Target, bacterial sulfite reductase: MADKMSVEAIADAMFNIVKQYAGKKRYKAGDLTKEILSTYGDKVDKQDCKTAIRTLMDSGRCIYGYAGGSFIALPGTEGAAKG

Starting antibody Fv, with each chain numbered sequentially: VH: QVQLQQSGPRLVRPSQTLSLTCAISGDSITSNFVVWSWIRQSPSRGLEWLGRTYYLSRWYNDYAVSVKSRITVNPDTSRNQFTLQLNSVTPEDTALYYCAREFFDVDKEGFDYWGQGTLVTVSS VL: QSALTQPASVSGSPGQSITISCTGTSSDGVSIDAVTWYQQHPDKAPKVLLYYVSDRASGVSSRFSGSKSGNTASLTISGLQAEDQADYHCSSNTSSGEDVFGGGTKLTVL

Here is the predicted structure of the unmutated complex.
Amino acid sequence: MADKMSVEAIADAMFNIVKQYAGKKRYKAGDLTKEILSTYGDKVDKQDCKTAIRTLMDSGRCIYGYAGGSFIALPGTEGAAKG
Amino acid sequence: QVQLQQSGPRLVRPSQTLSLTCAISGDSITSNFVVWSWIRQSPSRGLEWLGRTYYLSRWYNDYAVSVKSRITVNPDTSRNQFTLQLNSVTPEDTALYYCAREFFDVDKEGFDYWGQGTLVTVSS
Amino acid sequence: QSALTQPASVSGSPGQSITISCTGTSSDGVSIDAVTWYQQHPDKAPKVLLYYVSDRASGVSSRFSGSKSGNTASLTISGLQAEDQADYHCSSNTSSGEDVFGGGTKLTVL
Repeated sequence: MADKMSVEAIADAMFNIVKQYAGKKRYKAGDLTKEILSTYGDKVDKQDCKTAIRTLMDSGRCIYGYAGGSFIALPGTEGAAKG
Repeated sequence: QVQLQQSGPRLVRPSQTLSLTCAISGDSITSNFVVWSWIRQSPSRGLEWLGRTYYLSRWYNDYAVSVKSRITVNPDTSRNQFTLQLNSVTPEDTALYYCAREFFDVDKEGFDYWGQGTLVTVSS
Repeated sequence: QSALTQPASVSGSPGQSITISCTGTSSDGVSIDAVTWYQQHPDKAPKVLLYYVSDRASGVSSRFSGSKSGNTASLTISGLQAEDQADYHCSSNTSSGEDVFGGGTKLTVL
């Protein structure tokens, strides 16, 4: 109840995962959501995860890339053929 | 509502080029977060993805390895459509051909709209 | 030949639950977390049932559910009905960026 993560905290956690694995592992939006749900349990829910991802995209902190499937990427890495 | 309308010849002779068109209504071929694909279905191979075209700051194309030497998928922004060309066809290319939209967002990625299908027979 | 393996057929009686498996091979780099399930009735295009293993598409009955364990995604249909008789396909992406489909499963409702 009182210990729910804010959308901003969820977005920061997601950003850190994307940054840590940039160039190593591609996370689809659904994969990233499932990782956060698994890590934080009852502190997060799926709707807040969706909102956090949209916040990352709207703010420009992340962008979608596509390389045989969608993934969340840091700006400047989208569309790169090397993945 | 998004609709994909297919057109093109249903009979093609061996060694010729199979050409199909997919006209899009209710969406734009340059929409973000969508990919435009050709998929075929036969009893022996089931559903088989052939290739795609999409716009992310520029146009991209990806093709299945099995047909990469023979396939072209081209967007036509002025007509809001995309085409399949498959060169040097053989009877093994006989199949039901679909165009399809792949949509991706925070909680989904999949082929959510399909054309009506075109059964193409490759025969002398 | 497919990087996703499905049983060729399954059957069940009305009211029962059935499960259809979709197993990936690690050598092709198929993402089981990204498996999408389709239903296809005769002479019709496939229709999405589930995204990302378990997320139902809009308008899909809660009788359809999905799960995964290890390298296998599963579609479960509870309360089986005659209209569930159809072909069912799973799909995902390979690490090389190809979309792949399982071989398909024919569900017969007895």

The structures and binding effects described here may be plausible, but all are computed and none is measured.

## Step 1: heavy Phe33Asn

Heavy Phe33, in CDR-H1, rests against target Tyr64. With Phe33Asn, binding is expected to increase relative to the starting design, and the variant becomes the parent on which further substitutions are made. Asn33 only grazes the tyrosine, while the salt bridge to target Arg54 passes from heavy Asp105 to heavy Asp107. The smaller side chain may let CDR-H3 settle differently, since its own contact does not explain the gain.

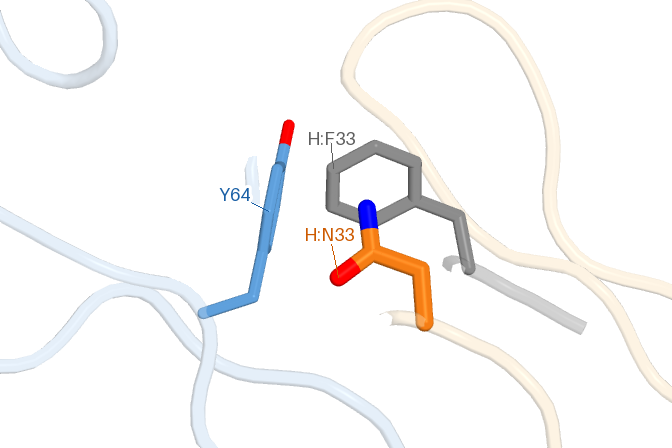
Heavy Phe33Asn beside target Tyr64, with the old side chain in gray, the new one in orange and the target in blue. Only one of the repeated predictions is pictured each time, with dashes for its possible hydrogen bonds; the text follows the consensus of the predictions, so the two can differ.

## Step 2: light Ser96Asp

Light Ser96, in CDR-L3, has no lasting contact with the target. Our calculations indicate that Ser96Asp is roughly neutral toward complex formation, so the parent stays. The aspartate finds no steady partner either, which probably explains why the added charge matters little.

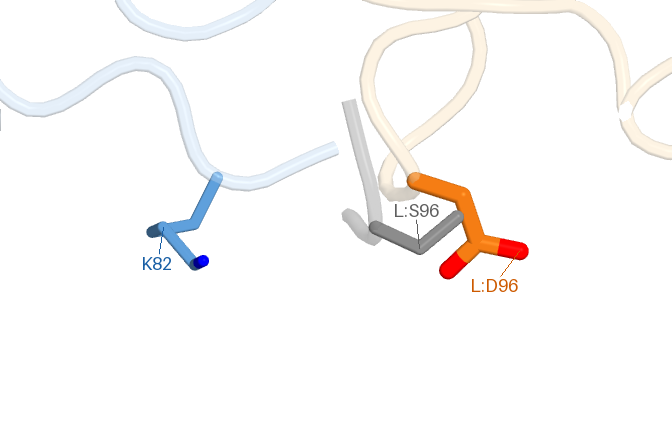
Light Ser96Asp, shown with target Lys82.

## Step 3: heavy Tyr54Arg and Phe104Leu

Heavy Tyr54 in CDR-H2 lies against target Tyr66, and heavy Phe104 in CDR-H3 contacts target Tyr64, Tyr66 and Ser70. Predicted binding after Tyr54Arg and Phe104Leu is far worse than that of the parent, and both are dropped. The variant cannot be placed reliably on the target. Removing two rings from around the target tyrosines is a likely cause, though the share of each substitution is unknown.

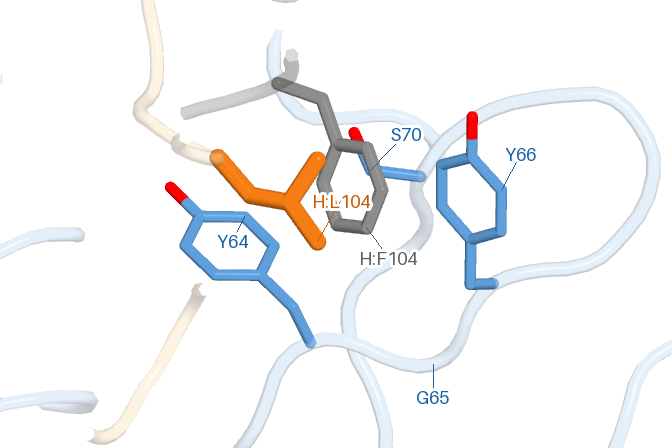
Heavy Phe104Leu with target Tyr64, Gly65, Tyr66 and Ser70.

## Step 4: heavy Leu56Pro and light Ser95Gly

The binder is changed by heavy Leu56Pro in CDR-H2, where the leucine touches target Tyr66, and light Ser95Gly in CDR-L3, where the serine has no stable target contact. What follows for modelled binding is no net effect, and neither is kept. Heavy Pro56 brushes target Gly79 and Ala81, suggesting that the leucine's contact with the tyrosine is dispensable.

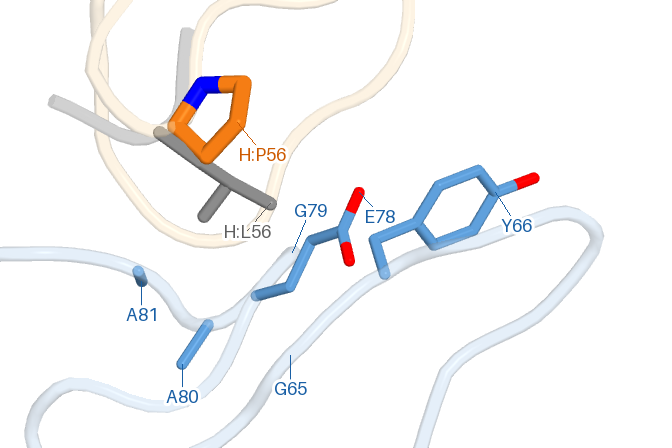
Heavy Leu56Pro with target Gly65, Tyr66 and Glu78 through Ala81.

## Step 5: heavy Glu102Ile and Asp105Tyr

In CDR-H3, heavy Glu102 sits against target Tyr66 and hydrogen-bonds to it, while heavy Asp105 just reaches target Tyr64. In silico, Glu102Ile with Asp105Tyr should raise affinity, and both enter the parent.

Heavy Ile102 has only light contact with target Tyr66, as does heavy Tyr105 with target Arg54, Asp58 and Tyr64. Heavy Asn33 now settles against target Tyr64. Lost are the hydrogen bond from heavy Arg52 to target Tyr66, the salt bridge from heavy Asp107 to target Arg54, and the packing of light Ala34 against target Lys28. Removing two carboxylates may make this aromatic surface less costly to bury, but neither substitution can be credited alone.

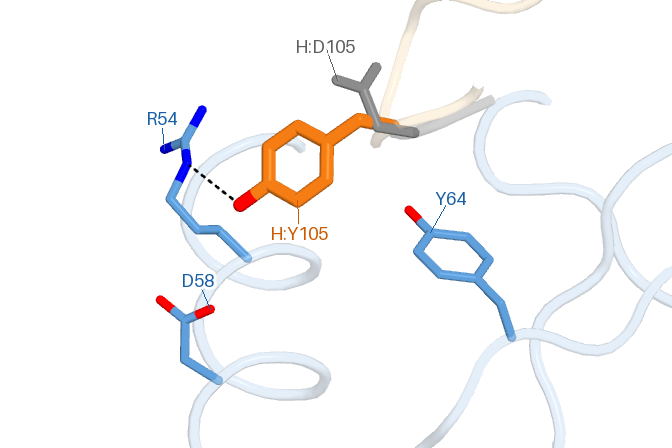
Heavy Asp105Tyr with target Arg54, Asp58 and Tyr64.

## Step 6: heavy Ser57Thr and Val106Trp

Heavy Ser57 in CDR-H2 makes no consistent target contact. Heavy Val106 in CDR-H3 nestles against target Lys50 and Ile53, and its backbone hydrogen-bonds to target Tyr64. With Ser57Thr and Val106Trp, binding is expected to decrease, so the parent stands.

Heavy Thr57 gains hydrogen bonds to target Glu78, and heavy Trp106 keeps the valine's partners. However, heavy Asp107 trades its salt bridge with target Lys50 for a hydrogen bond to the backbone of target Gly30. The bulky indole may displace its neighbor, although its effect is not isolated.

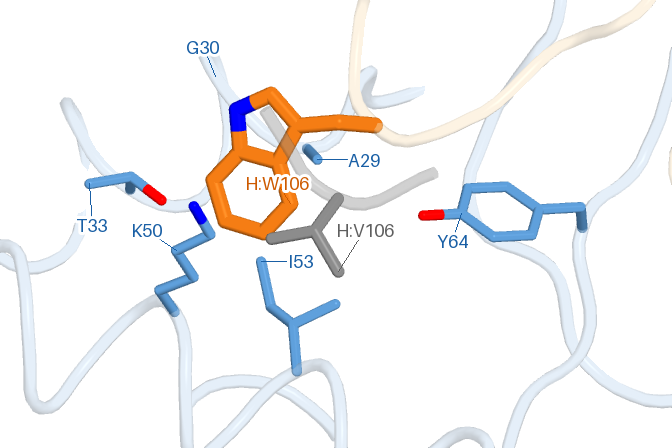
Heavy Val106Trp among target residues including Gly30, Lys50, Ile53 and Tyr64.

## Step 7: heavy Val35Met

Heavy Val35, in CDR-H1, presses against target Tyr66. Our calculations indicate that Val35Met strongly disfavors complex formation, and it is discarded. No dependable bound structure emerges, so the new contacts are unknown. The space beside the tyrosine may fit a short, branched side chain and be too tight for methionine.

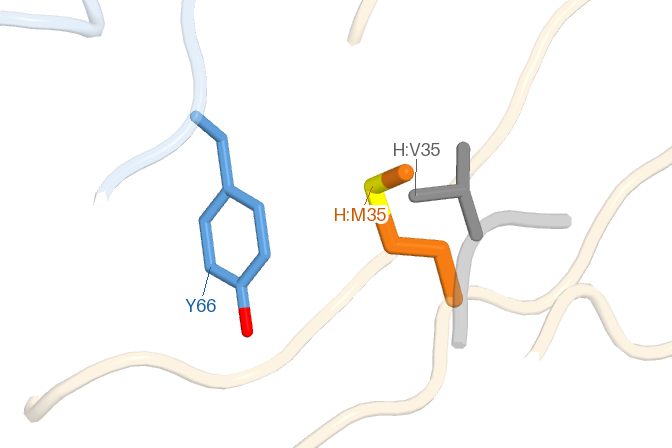
Heavy Val35Met beside target Tyr66.

## Step 8: heavy Phe104Trp

Heavy Phe104 lies across target Tyr64, Tyr66 and Ser70, all on strands. Predicted binding after Phe104Trp is on par with that of the parent, which keeps phenylalanine. Tryptophan covers the same residues, and packing is added between heavy Tyr105 and target Tyr64 and between heavy Glu109 and target Ser70. The site appears to accept a larger aromatic ring without rewarding it.

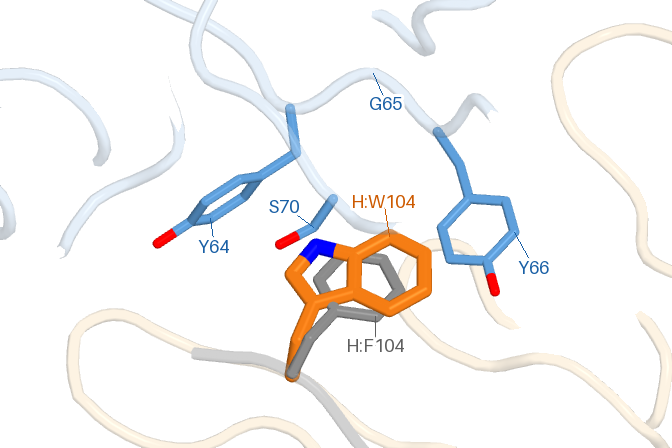
Heavy Phe104Trp with target Tyr64, Gly65, Tyr66 and Ser70.

## Step 9: light Ala34Asp

The binder is changed by light Ala34Asp in CDR-L1, where the alanine only skims target Lys28. What follows is a predicted enhancement of binding, and this variant is the new parent. Light Asp34 fits against the lysine, and light Asp33 no longer sits close to the like-charged target Asp31. An acid near the lysine and less repulsion next door could both help, though no salt bridge from light Asp34 is seen.

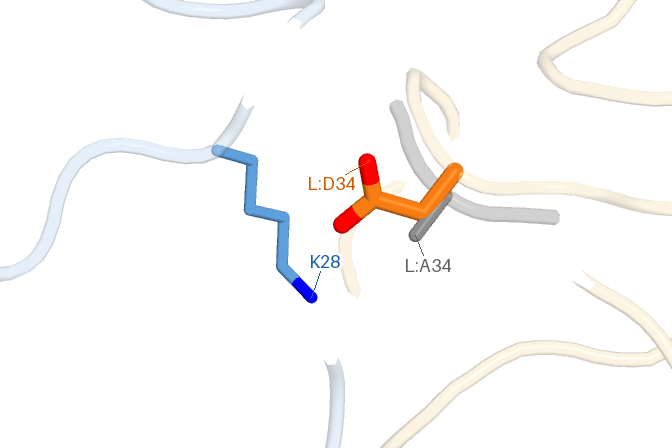
Light Ala34Asp beside target Lys28.

## Step 10: heavy Phe104Gly

Heavy Phe104Gly removes the side chain that meets target Tyr64, Tyr66 and Ser70. In silico, it should lower affinity sharply, and it is not carried forward. The binding geometry becomes uncertain. Glycine probably leaves a gap over the tyrosines and may also make CDR-H3 more flexible.

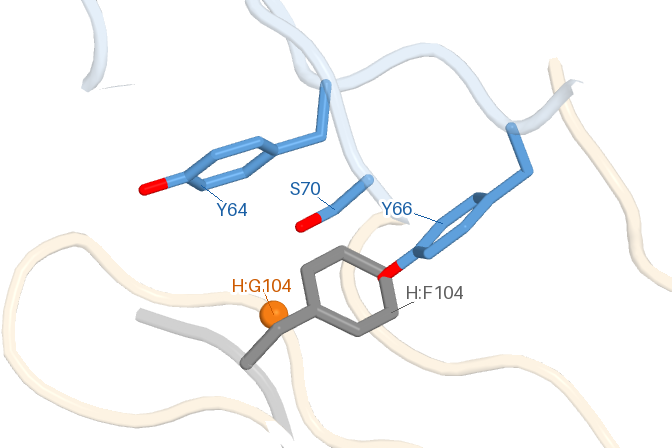
Heavy Phe104Gly with target Tyr64, Tyr66 and Ser70.

## Step 11: heavy Phe104Ser

Heavy Phe104Ser puts a small polar group where the ring contacts target Tyr64, Tyr66 and Ser70. Binding is expected to fall far below that of the parent, which is retained. Serine makes only glancing contact with target Tyr64 and Ser70. Heavy Arg52 regains its hydrogen bond to target Tyr66, while light Asp55 loses a salt bridge to target Lys50. The likeliest cost is the loss of broad aromatic packing.

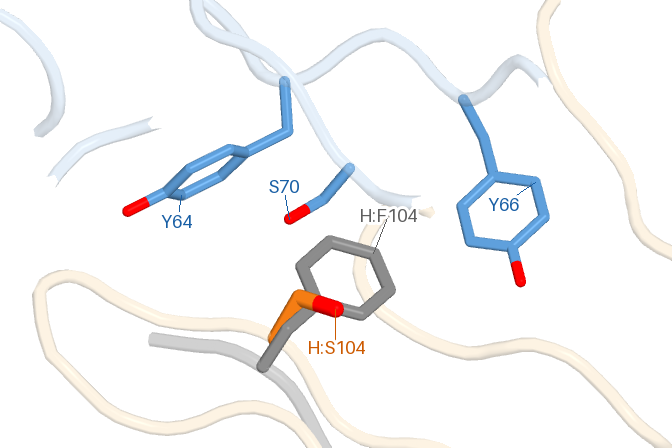
Heavy Phe104Ser with target Tyr64, Tyr66 and Ser70.

## Step 12: light Asp55Gly

Light Asp55, in CDR-L2, forms salt bridges with target Lys46 and Lys50. Our calculations indicate that Asp55Gly is about neutral toward complex formation, and the parent is unchanged. Glycine gives up both bridges and makes no steady contact in their place. Their attraction may do little more than repay the cost of stripping water from the charges.

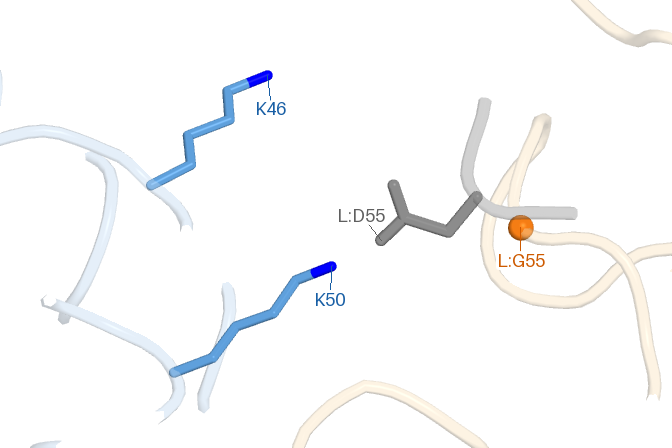
Light Asp55Gly with target Lys46 and Lys50.

## Step 13: heavy Arg52Leu and Leu56Lys

In the parent's CDR-H2, heavy Arg52 leans on target Tyr66 and heavy Leu56 on target Gly65. Predicted binding after Arg52Leu and Leu56Lys is worse than that of the parent, and the pair is set aside. Heavy Leu52 still contacts target Tyr66, now joined by heavy Ile102. Heavy Lys56 hydrogen-bonds to the backbone of target Tyr64 and touches target Glu78. These contacts do not explain the decline, and either substitution could be responsible.

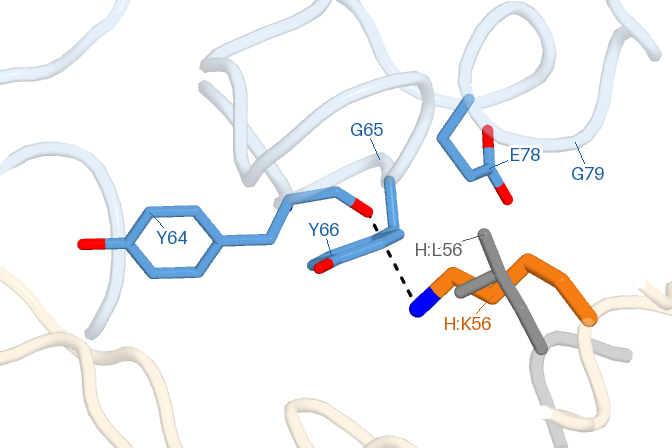
Heavy Leu56Lys with target Tyr64, Gly65, Tyr66, Glu78 and Gly79.

## Step 14: heavy Val106Ser

The binder is changed by heavy Val106Ser, where the valine sits against the helical target residues Lys50, Ile53 and Arg54. What follows for computed binding is severe impairment, so valine stays. Serine keeps the backbone hydrogen bond to target Tyr64 and adds one to the backbone of target Lys50, but the packing against the helix is gone. That nonpolar contact seems to be worth much more than the new polar one.

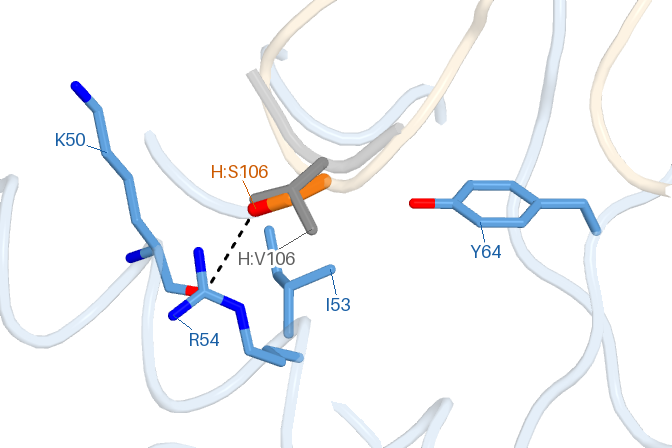
Heavy Val106Ser with target Lys50, Ile53, Arg54 and Tyr64.

## Step 15: heavy Arg52Tyr and Val106Ile

Heavy Arg52 contacts target Tyr66, and heavy Val106 contacts target Lys50, Ile53 and Arg54. In silico, Arg52Tyr with Val106Ile should lower affinity, and neither is adopted. Heavy Tyr52 stays against target Tyr66 and hydrogen-bonds to the backbone of target Gly68, while light Asp99 gains a hydrogen bond to target Tyr66. Heavy Ile106 retains the backbone bond to target Tyr64 but no longer packs against target Ile53. A poorer fit on the helix is one possible cause, and loss of the arginine is another.

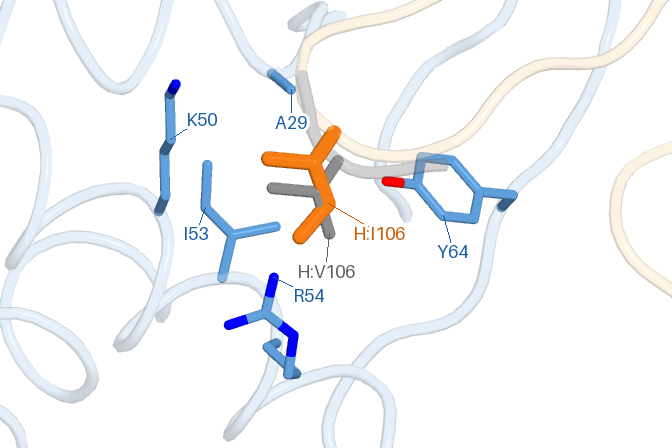
Heavy Val106Ile with target Ala29, Lys50, Ile53, Arg54 and Tyr64.

## Step 16: heavy Phe104Asp

Heavy Phe104Asp places a carboxylate where the ring covers target Tyr64, Tyr66 and Ser70. Binding is expected to decrease greatly relative to the parent, and the substitution is left out. Modelling yields no trustworthy arrangement of the complex. Aspartate presumably forfeits the aromatic packing and adds a charge that is costly to bury.

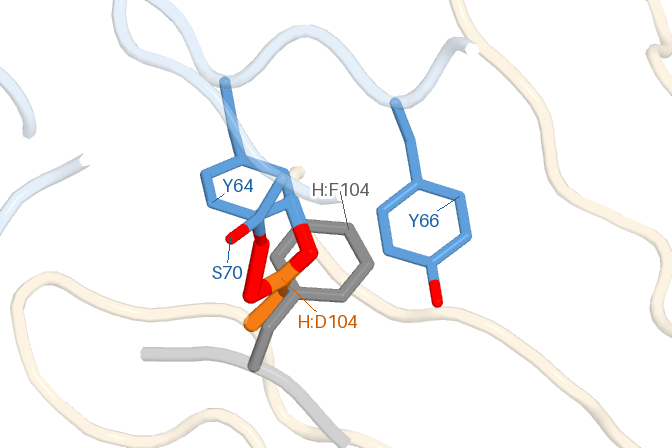
Heavy Phe104Asp with target Tyr64, Tyr66 and Ser70.

## The best design and the target's preferences

The best design overall is the parent from step 9: VH: QVQLQQSGPRLVRPSQTLSLTCAISGDSITSNNVVWSWIRQSPSRGLEWLGRTYYLSRWYNDYAVSVKSRITVNPDTSRNQFTLQLNSVTPEDTALYYCARIFFYVDKEGFDYWGQGTLVTVSS VL: QSALTQPASVSGSPGQSITISCTGTSSDGVSIDDVTWYQQHPDKAPKVLLYYVSDRASGVSSRFSGSKSGNTASLTISGLQAEDQADYHCSSNTSSGEDVFGGGTKLTVL

It carries heavy Phe33Asn, Glu102Ile and Asp105Tyr, plus light Ala34Asp. It is predicted to bind far better than the starting design, with moderate confidence in the modelled interface.

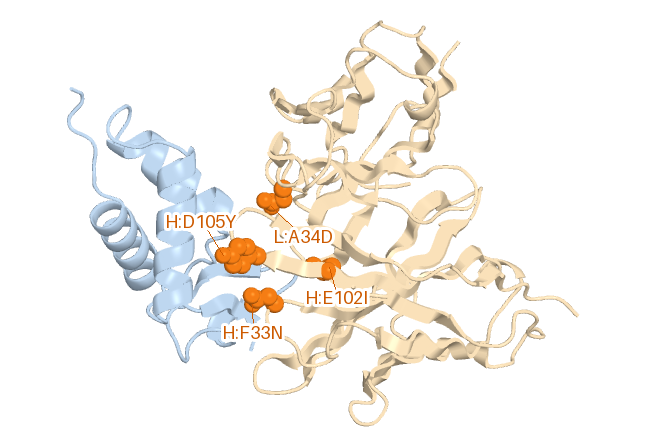
The final complex, with the target in pale blue, the binder in pale orange and the side chains that differ from the start as orange spheres.

The predictions favor an interface carried by heavy positions 104 and 106. Heavy 104 needs an aromatic ring, phenylalanine or tryptophan, over target Tyr64, Tyr66 and Ser70. Heavy 106 does best with a compact, nonpolar valine against target Lys50, Ile53 and Arg54. Around target Tyr66, the predictions support keeping heavy Val35 and, on the evidence of paired substitutions only, heavy Arg52 and Tyr54. They also favor asparagine over phenylalanine at heavy 33, isoleucine and tyrosine together over the acids at heavy 102 and 105, and aspartate at light 34 beside target Lys28.

The changes to avoid are small or acidic residues at heavy 104, serine at heavy 106 and methionine at heavy 35. Larger residues at heavy 106 are suspect, though tested only in pairs. Light 55, 95 and 96 appear tolerant of the substitutions tried. Added hydrogen bonds are not expected to make up for lost packing against the target's tyrosines and helix.